# Fitting a nanobody to the helices of LYR motif-containing protein 2

Let's begin with the surface that the nanobody covered. It was a mostly helical face of LYR motif-containing protein 2 from Clupeocephala, where leucines, a tyrosine and a tryptophan formed a hydrophobic patch among acidic and polar side chains. Every structure and binding effect here was predicted by a model, and none was measured.

The target sequence: MAVSRLPAAALSLKQFLQRQKVLGVYRDLLRSIRKIPIESDRRYLRDWAREEFKRNKSETDQDVIRMMITQAHNHLEDLRRSLALAGC

The starting nanobody: QVQLVESGGGVVQPGRSLRLSCAASGFSFRLFNMGWYRQAPGKQRELVARIRALSGSTNYADSVKGRFTISRDNSKNTMYLQMNSLKPEDTAVYYCAARLILSTSGEYDYWGQGTQVTVSS

I'll number each chain sequentially, without an antibody scheme. At the start, the binder's CDR1 gathered around the target's D41 and Y44, CDR2 lay near D78 and S82, and CDR3 reached across L45, W48 and H75.

## Round 1: T104H

The replacement T104H, in CDR3, left computed binding about level. Threonine had grazed the target's Q71 and H75, while histidine settled against Q71 to no evident benefit. The starting design remained the running best.

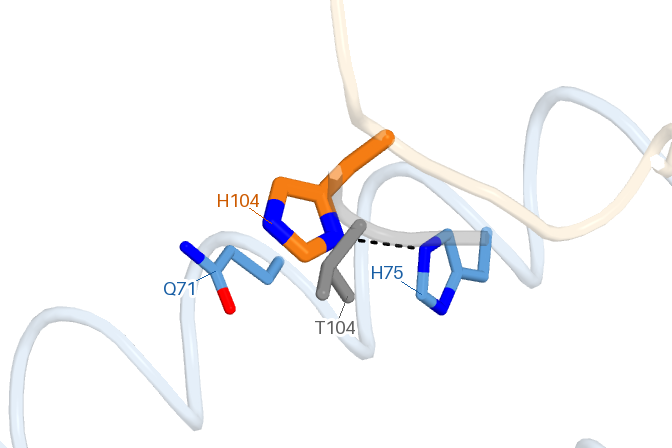
T104H beside target Q71 and H75, with the old side chain gray, the new one orange and target residues blue. Dashes in these pictures mark polar contacts in a single prediction; some don't hold up in repeat predictions, and the text doesn't count them.

## Round 2: R30K and L102W

R30K in CDR1 with L102W in CDR3 was predicted to weaken binding. Arginine had formed a salt bridge with target D41, and leucine had nestled among target L29, W48, H75 and L79. The variant could not be placed reliably, so lysine's shorter reach and tryptophan's bulk were only possible causes.

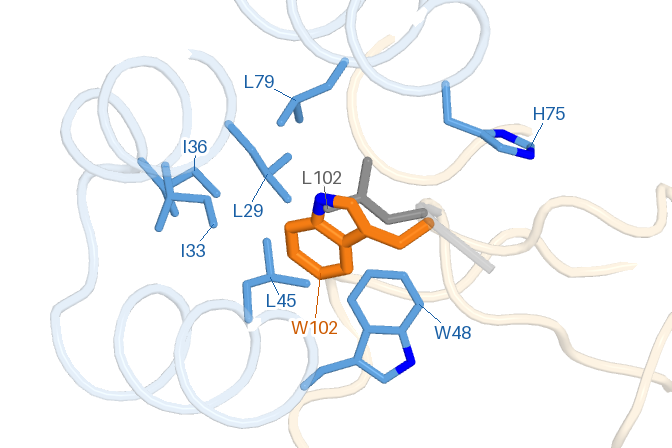
L102W laid onto the earlier pose, among target L29, W48, H75 and L79.

## Round 3: L31F, F32N and L100Y

The calculation disfavored L31F, F32N and L100Y together. All three original residues had leaned on target Y44, and both leucines also met L45. No dependable pose emerged, perhaps because larger rings and a polar amide disturbed this hydrophobic cluster.

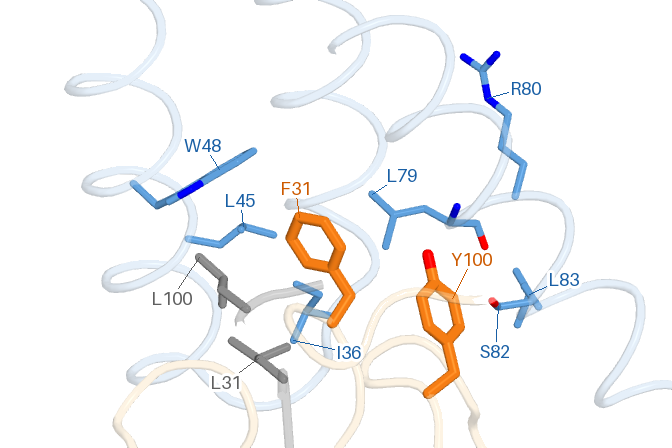
L31F and L100Y, with target residues including I36, L45 and W48.

## Round 4: R30G and R52Y

A variant with R30G in CDR1 and R52Y in CDR2 was predicted to bind worse. The arginines had paired with the target's D41 and D78, respectively. Neither newcomer could supply a positive charge, a plausible cost, although the new arrangement was uncertain.

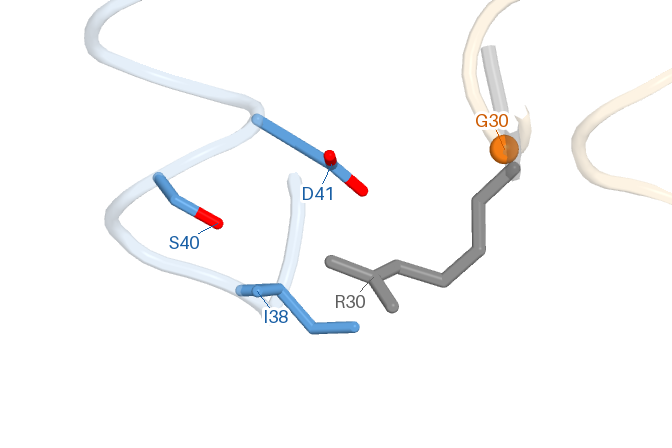
R30G beside target I38, S40 and D41.

## Round 5: S28A, L100F and T104H

With S28A, L100F and T104H, computed binding went up, and all three entered the running best. Alanine kept serine's contact with target Y44, phenylalanine took over leucine's place against Y44, L45 and W48, and histidine met Q71 and hydrogen-bonded to N74.

Elsewhere, binder R30 gained a hydrogen bond to target S40, while binder R52 lost its salt bridge and F32 eased away from the target. Since T104H alone had been neutral, the broader ring at position 100 was an attractive explanation, but its share was not isolated.

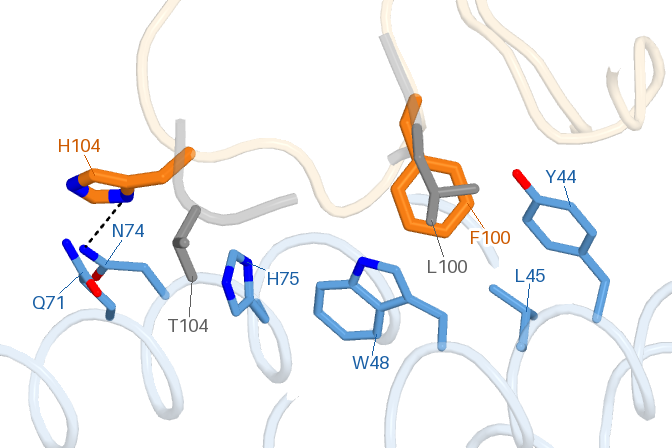
T104H and L100F with target Y44, L45, W48, Q71, N74 and H75.

## Round 6: A28Y, R30W and R52Y

A28Y, R30W and R52Y were expected to hurt binding greatly. The small alanine had sat against target Y44, and binder R30 had bonded to target S40 and D41, while binder R52 was by now marginal. Crowding or the lost salt bridge may have mattered, but there was no trustworthy pose to check.

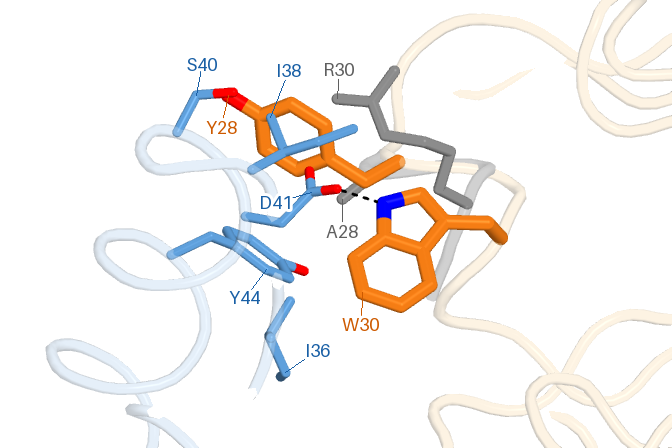
R30W and A28Y near target I38, S40, D41 and Y44.

## Round 7: F32Y

F32Y, in CDR1, made little predicted difference and was not kept. Either ring only brushed target Y44, so the added hydroxyl apparently had nothing to offer.

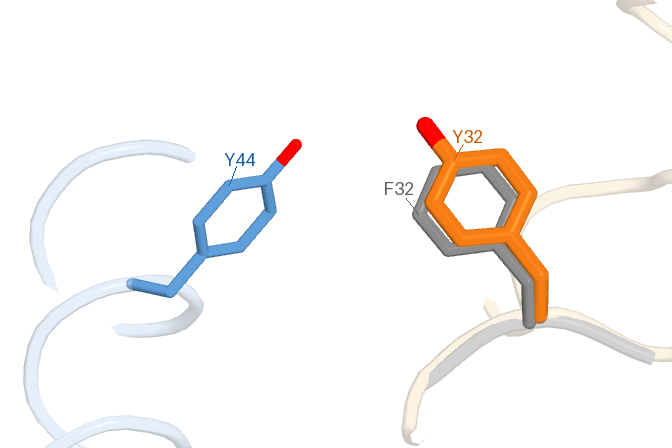
F32Y beside target Y44.

## Round 8: L31N and S55W

With L31N in CDR1 and S55W in CDR2, computed binding went down sharply. Leucine had rested on target D41, Y44 and L45, and serine on L85 and A86. The model settled on no clear complex. Asparagine may have been too polar for its site, or tryptophan too large.

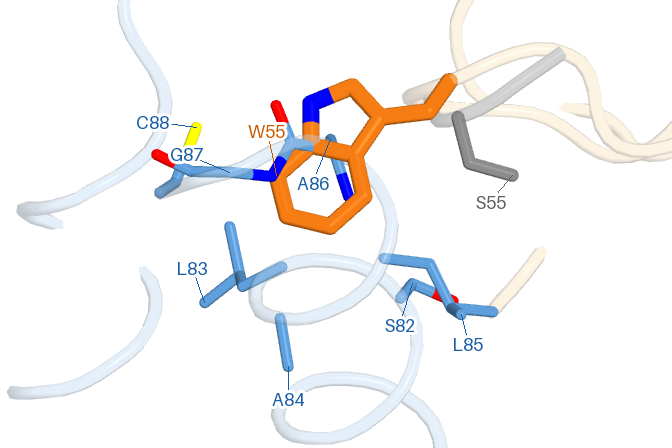
S55W laid onto the earlier pose, near target S82, L85 and A86.

## Round 9: R30K and S103Y

The pair R30K and S103Y was strongly disfavored by the calculation. Serine had only skimmed target D78, whereas arginine had engaged both S40 and D41. Lysine keeps the charge but lacks arginine's broad hydrogen-bonding head. That could have counted here and in round 2, though both variants carried another replacement and lacked a reliable pose.

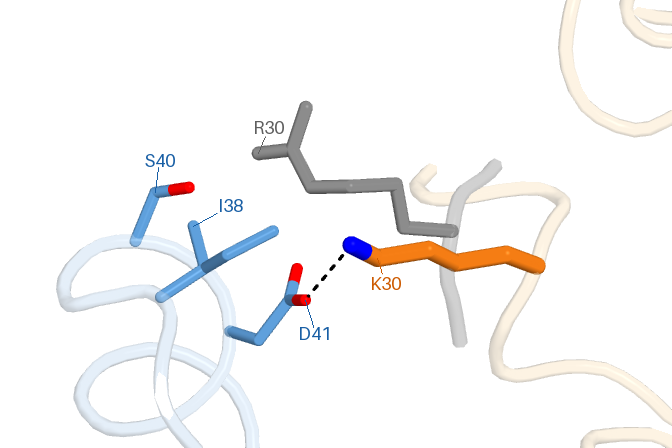
R30K with target I38, S40 and D41.

## Round 10: A28N and F100S

A28N with F100S was predicted to weaken binding. Asparagine traded alanine's contact with target Y44 for a hydrogen bond to D41, and serine gave up the ring's hold on Y44, L45 and W48. New CDR3 contacts with target D78 and S82 seemingly could not repay the lost hydrophobic packing.

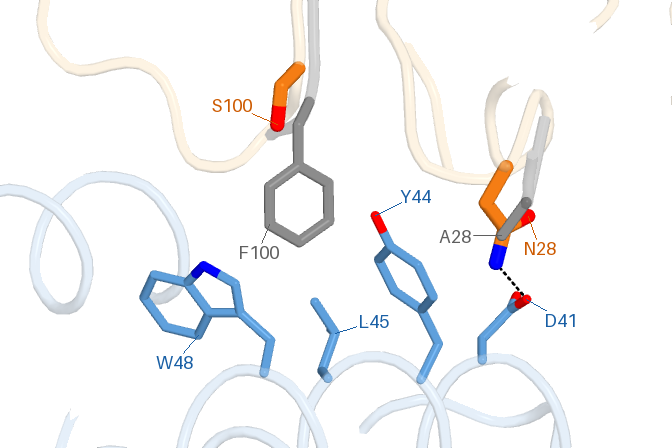
F100S and A28N with target D41, Y44, L45 and W48.

## Round 11: L31R and S103K

The variant carrying L31R and S103K was predicted to bind far worse. Leucine had covered target Y44 and L45, while serine lay at the fringe of D78. Burying a charge in the leucine's place would probably be costly, though the model gave no firm structure to confirm it.

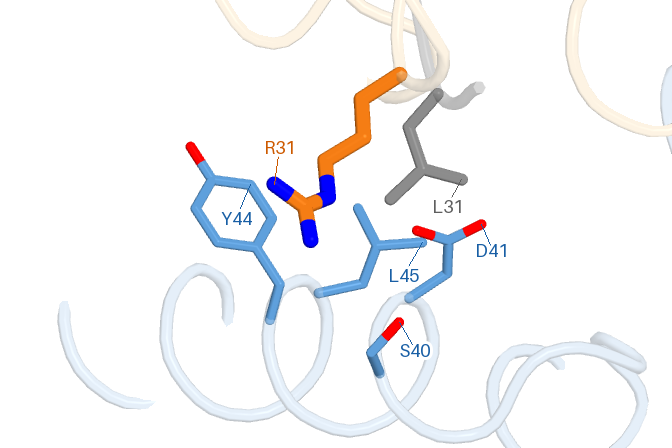
L31R beside target S40, D41, Y44 and L45.

## Round 12: L31F, R52E and L102I

Computed binding fell steeply with L31F, R52E and L102I, one replacement in each loop. Both leucines had touched target L45, with Y44 or W48 alongside, and the arginine had hardly reached the target. The pose became uncertain. Altered hydrophobic shapes or an acid near target D78 could each have contributed.

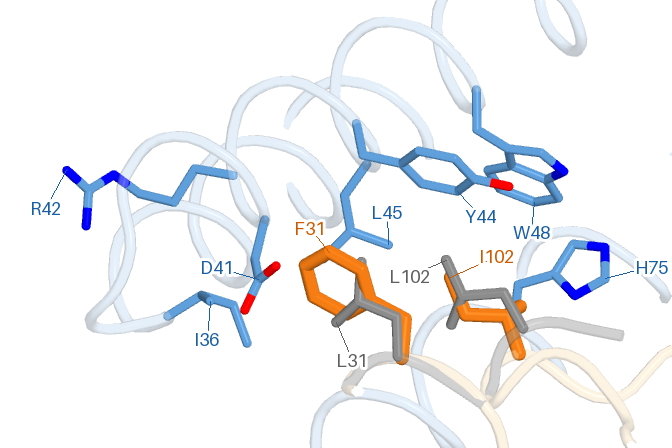
L102I and L31F laid onto the earlier pose, near target Y44, L45, W48 and H75.

## Round 13: L102F

L102F, in CDR3, was predicted to strengthen binding and joined the running best. Phenylalanine preserved leucine's contacts with target L45, W48 and L79 and the backbone hydrogen bond to H75, and added packing against L29 and H75. Nearby, binder H104 gained hydrogen bonds to target E52 and Q71.

Here we can credit a single replacement. Its flat ring probably filled the hydrophobic hollow more completely than leucine had.

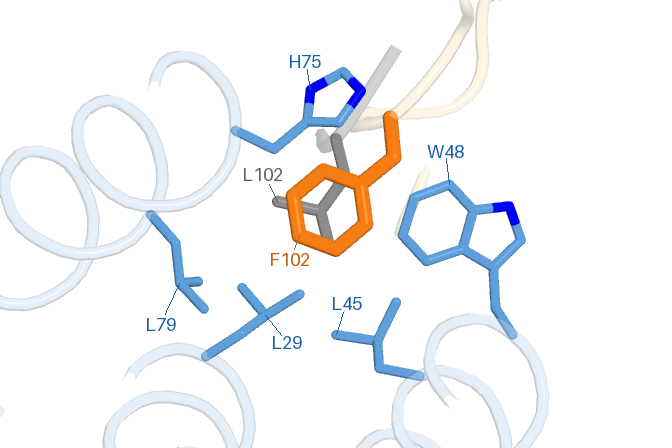
L102F among target L29, L45, W48, H75 and L79.

## Round 14: R99I

The calculation was indifferent to R99I, in CDR3, so arginine stayed. Neither side chain made lasting contact with the target, which likely explained the tolerance.

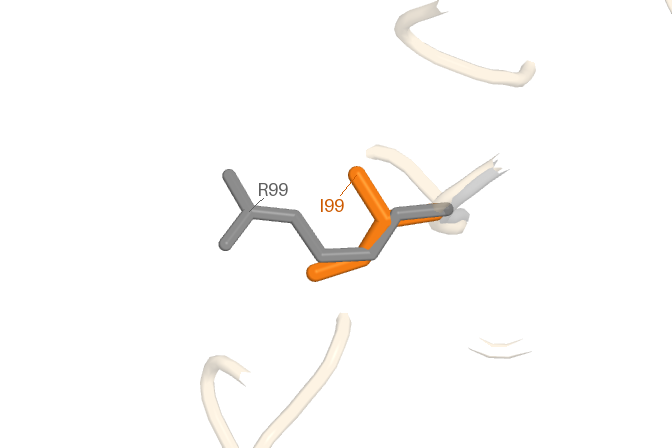
R99I, with no target residue close enough to be drawn.

## Round 15: S55T

S55T, in CDR2, was expected to hurt binding and was set aside. Serine and threonine both lay against target S82 and L85, so the contacts did not explain the result.

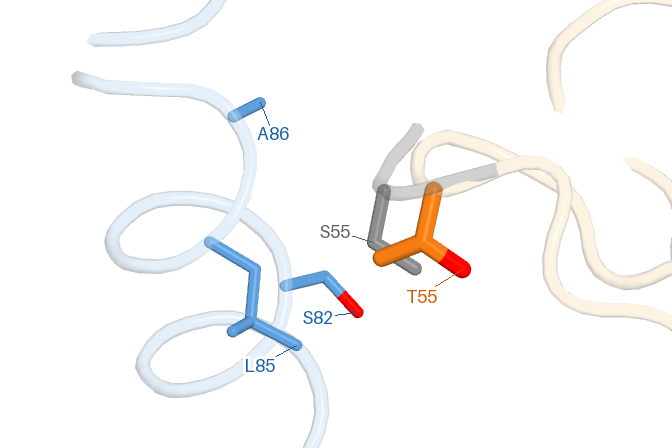
S55T beside target S82, L85 and A86.

## Round 16: I101L and F102P

Together, I101L and F102P were predicted to weaken binding severely. Binder residue 101 moved from target L45 to D78 and S82. Proline still touched target W48 and H75 but lost L29, L45, L79 and the backbone hydrogen bond, and binder H104 lost its bonds to target E52 and Q71. Small, rigid and lacking a backbone NH, proline may have both underfilled the hollow and bent CDR3.

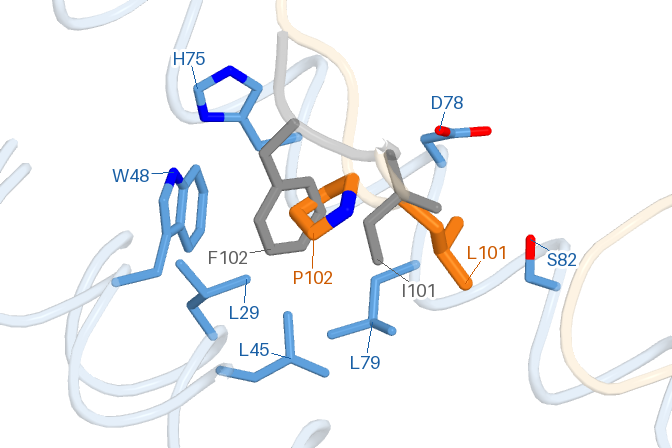
F102P and I101L with target residues including L45, W48, H75, D78 and S82.

## Round 17: L54M and F100L

The calculation heavily disfavored L54M with F100L. The CDR2 leucine had rested on target S82, and the phenylalanine on Y44, L45 and W48. No convincing pose remained. Losing the ring may have mattered, but leucine had occupied position 100 at the start, so methionine could not be excused.

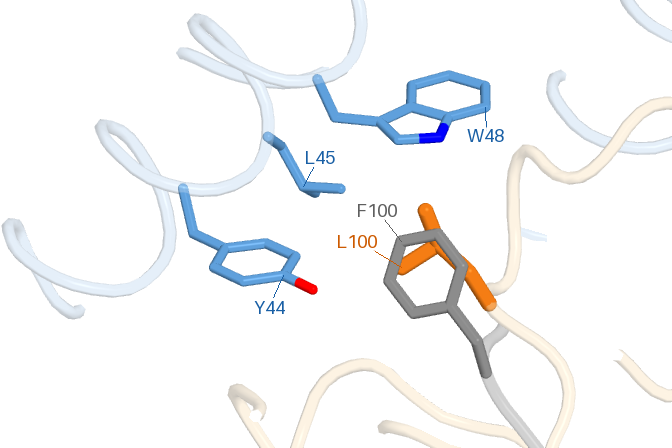
F100L against target Y44, L45 and W48.

## Round 18: A53Y and S55T

A53Y with S55T, both in CDR2, was predicted to bind better, and both were kept. Alanine had scarcely reached target S82, whereas tyrosine lay against D41 and hydrogen-bonded to it. Threonine held target S82 but let go of L85, and binder L54 gained target P37 and A86. Because S55T alone had been disfavored on the same running best, the tyrosine most likely supplied the gain.

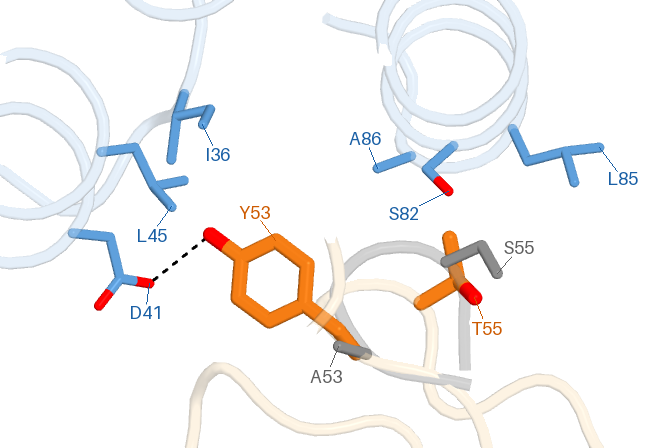
S55T and A53Y with target residues including D41, L45, S82 and A86.

## The design with S28A, A53Y, S55T, L100F, L102F and T104H

That variant was the overall best, and it was predicted to bind far better than the start, with a confidently modelled interface.

Its sequence: QVQLVESGGGVVQPGRSLRLSCAASGFAFRLFNMGWYRQAPGKQRELVARIRYLTGSTNYADSVKGRFTISRDNSKNTMYLQMNSLKPEDTAVYYCAARFIFSHSGEYDYWGQGTQVTVSS

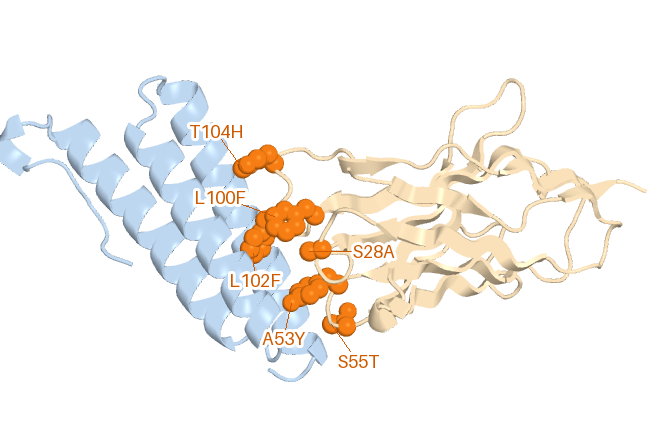
The whole final complex, with the target pale blue, the binder pale orange and side chains that differ from the start as orange spheres.

## What this target wants from a binder

So what should you take away? The predictions favored hydrophobic cover at the center: binder L31 and F100 over target Y44 and L45, and binder F102 among target L29, I33, L45, W48 and H75. Phenylalanine at 102 had the cleanest evidence.

Around that core, they favored polar partners with enough reach. Binder R30 and Y53 both engaged target D41, binder H104 bonded to target E52 and Q71, and CDR3 held target H75 through backbone hydrogen bonds. Binder L54 extended the packing to target P37, S82, L83 and A86.

The calculation disfavored variants that replaced binder R30 or L31, put serine, leucine or tyrosine at 100, or put proline, isoleucine or tryptophan at 102. Those replacements always came with others, so treat each as a caution. The replacements tried alone at binder positions 32 and 99, which hardly met the target if at all, left predicted binding about where it was.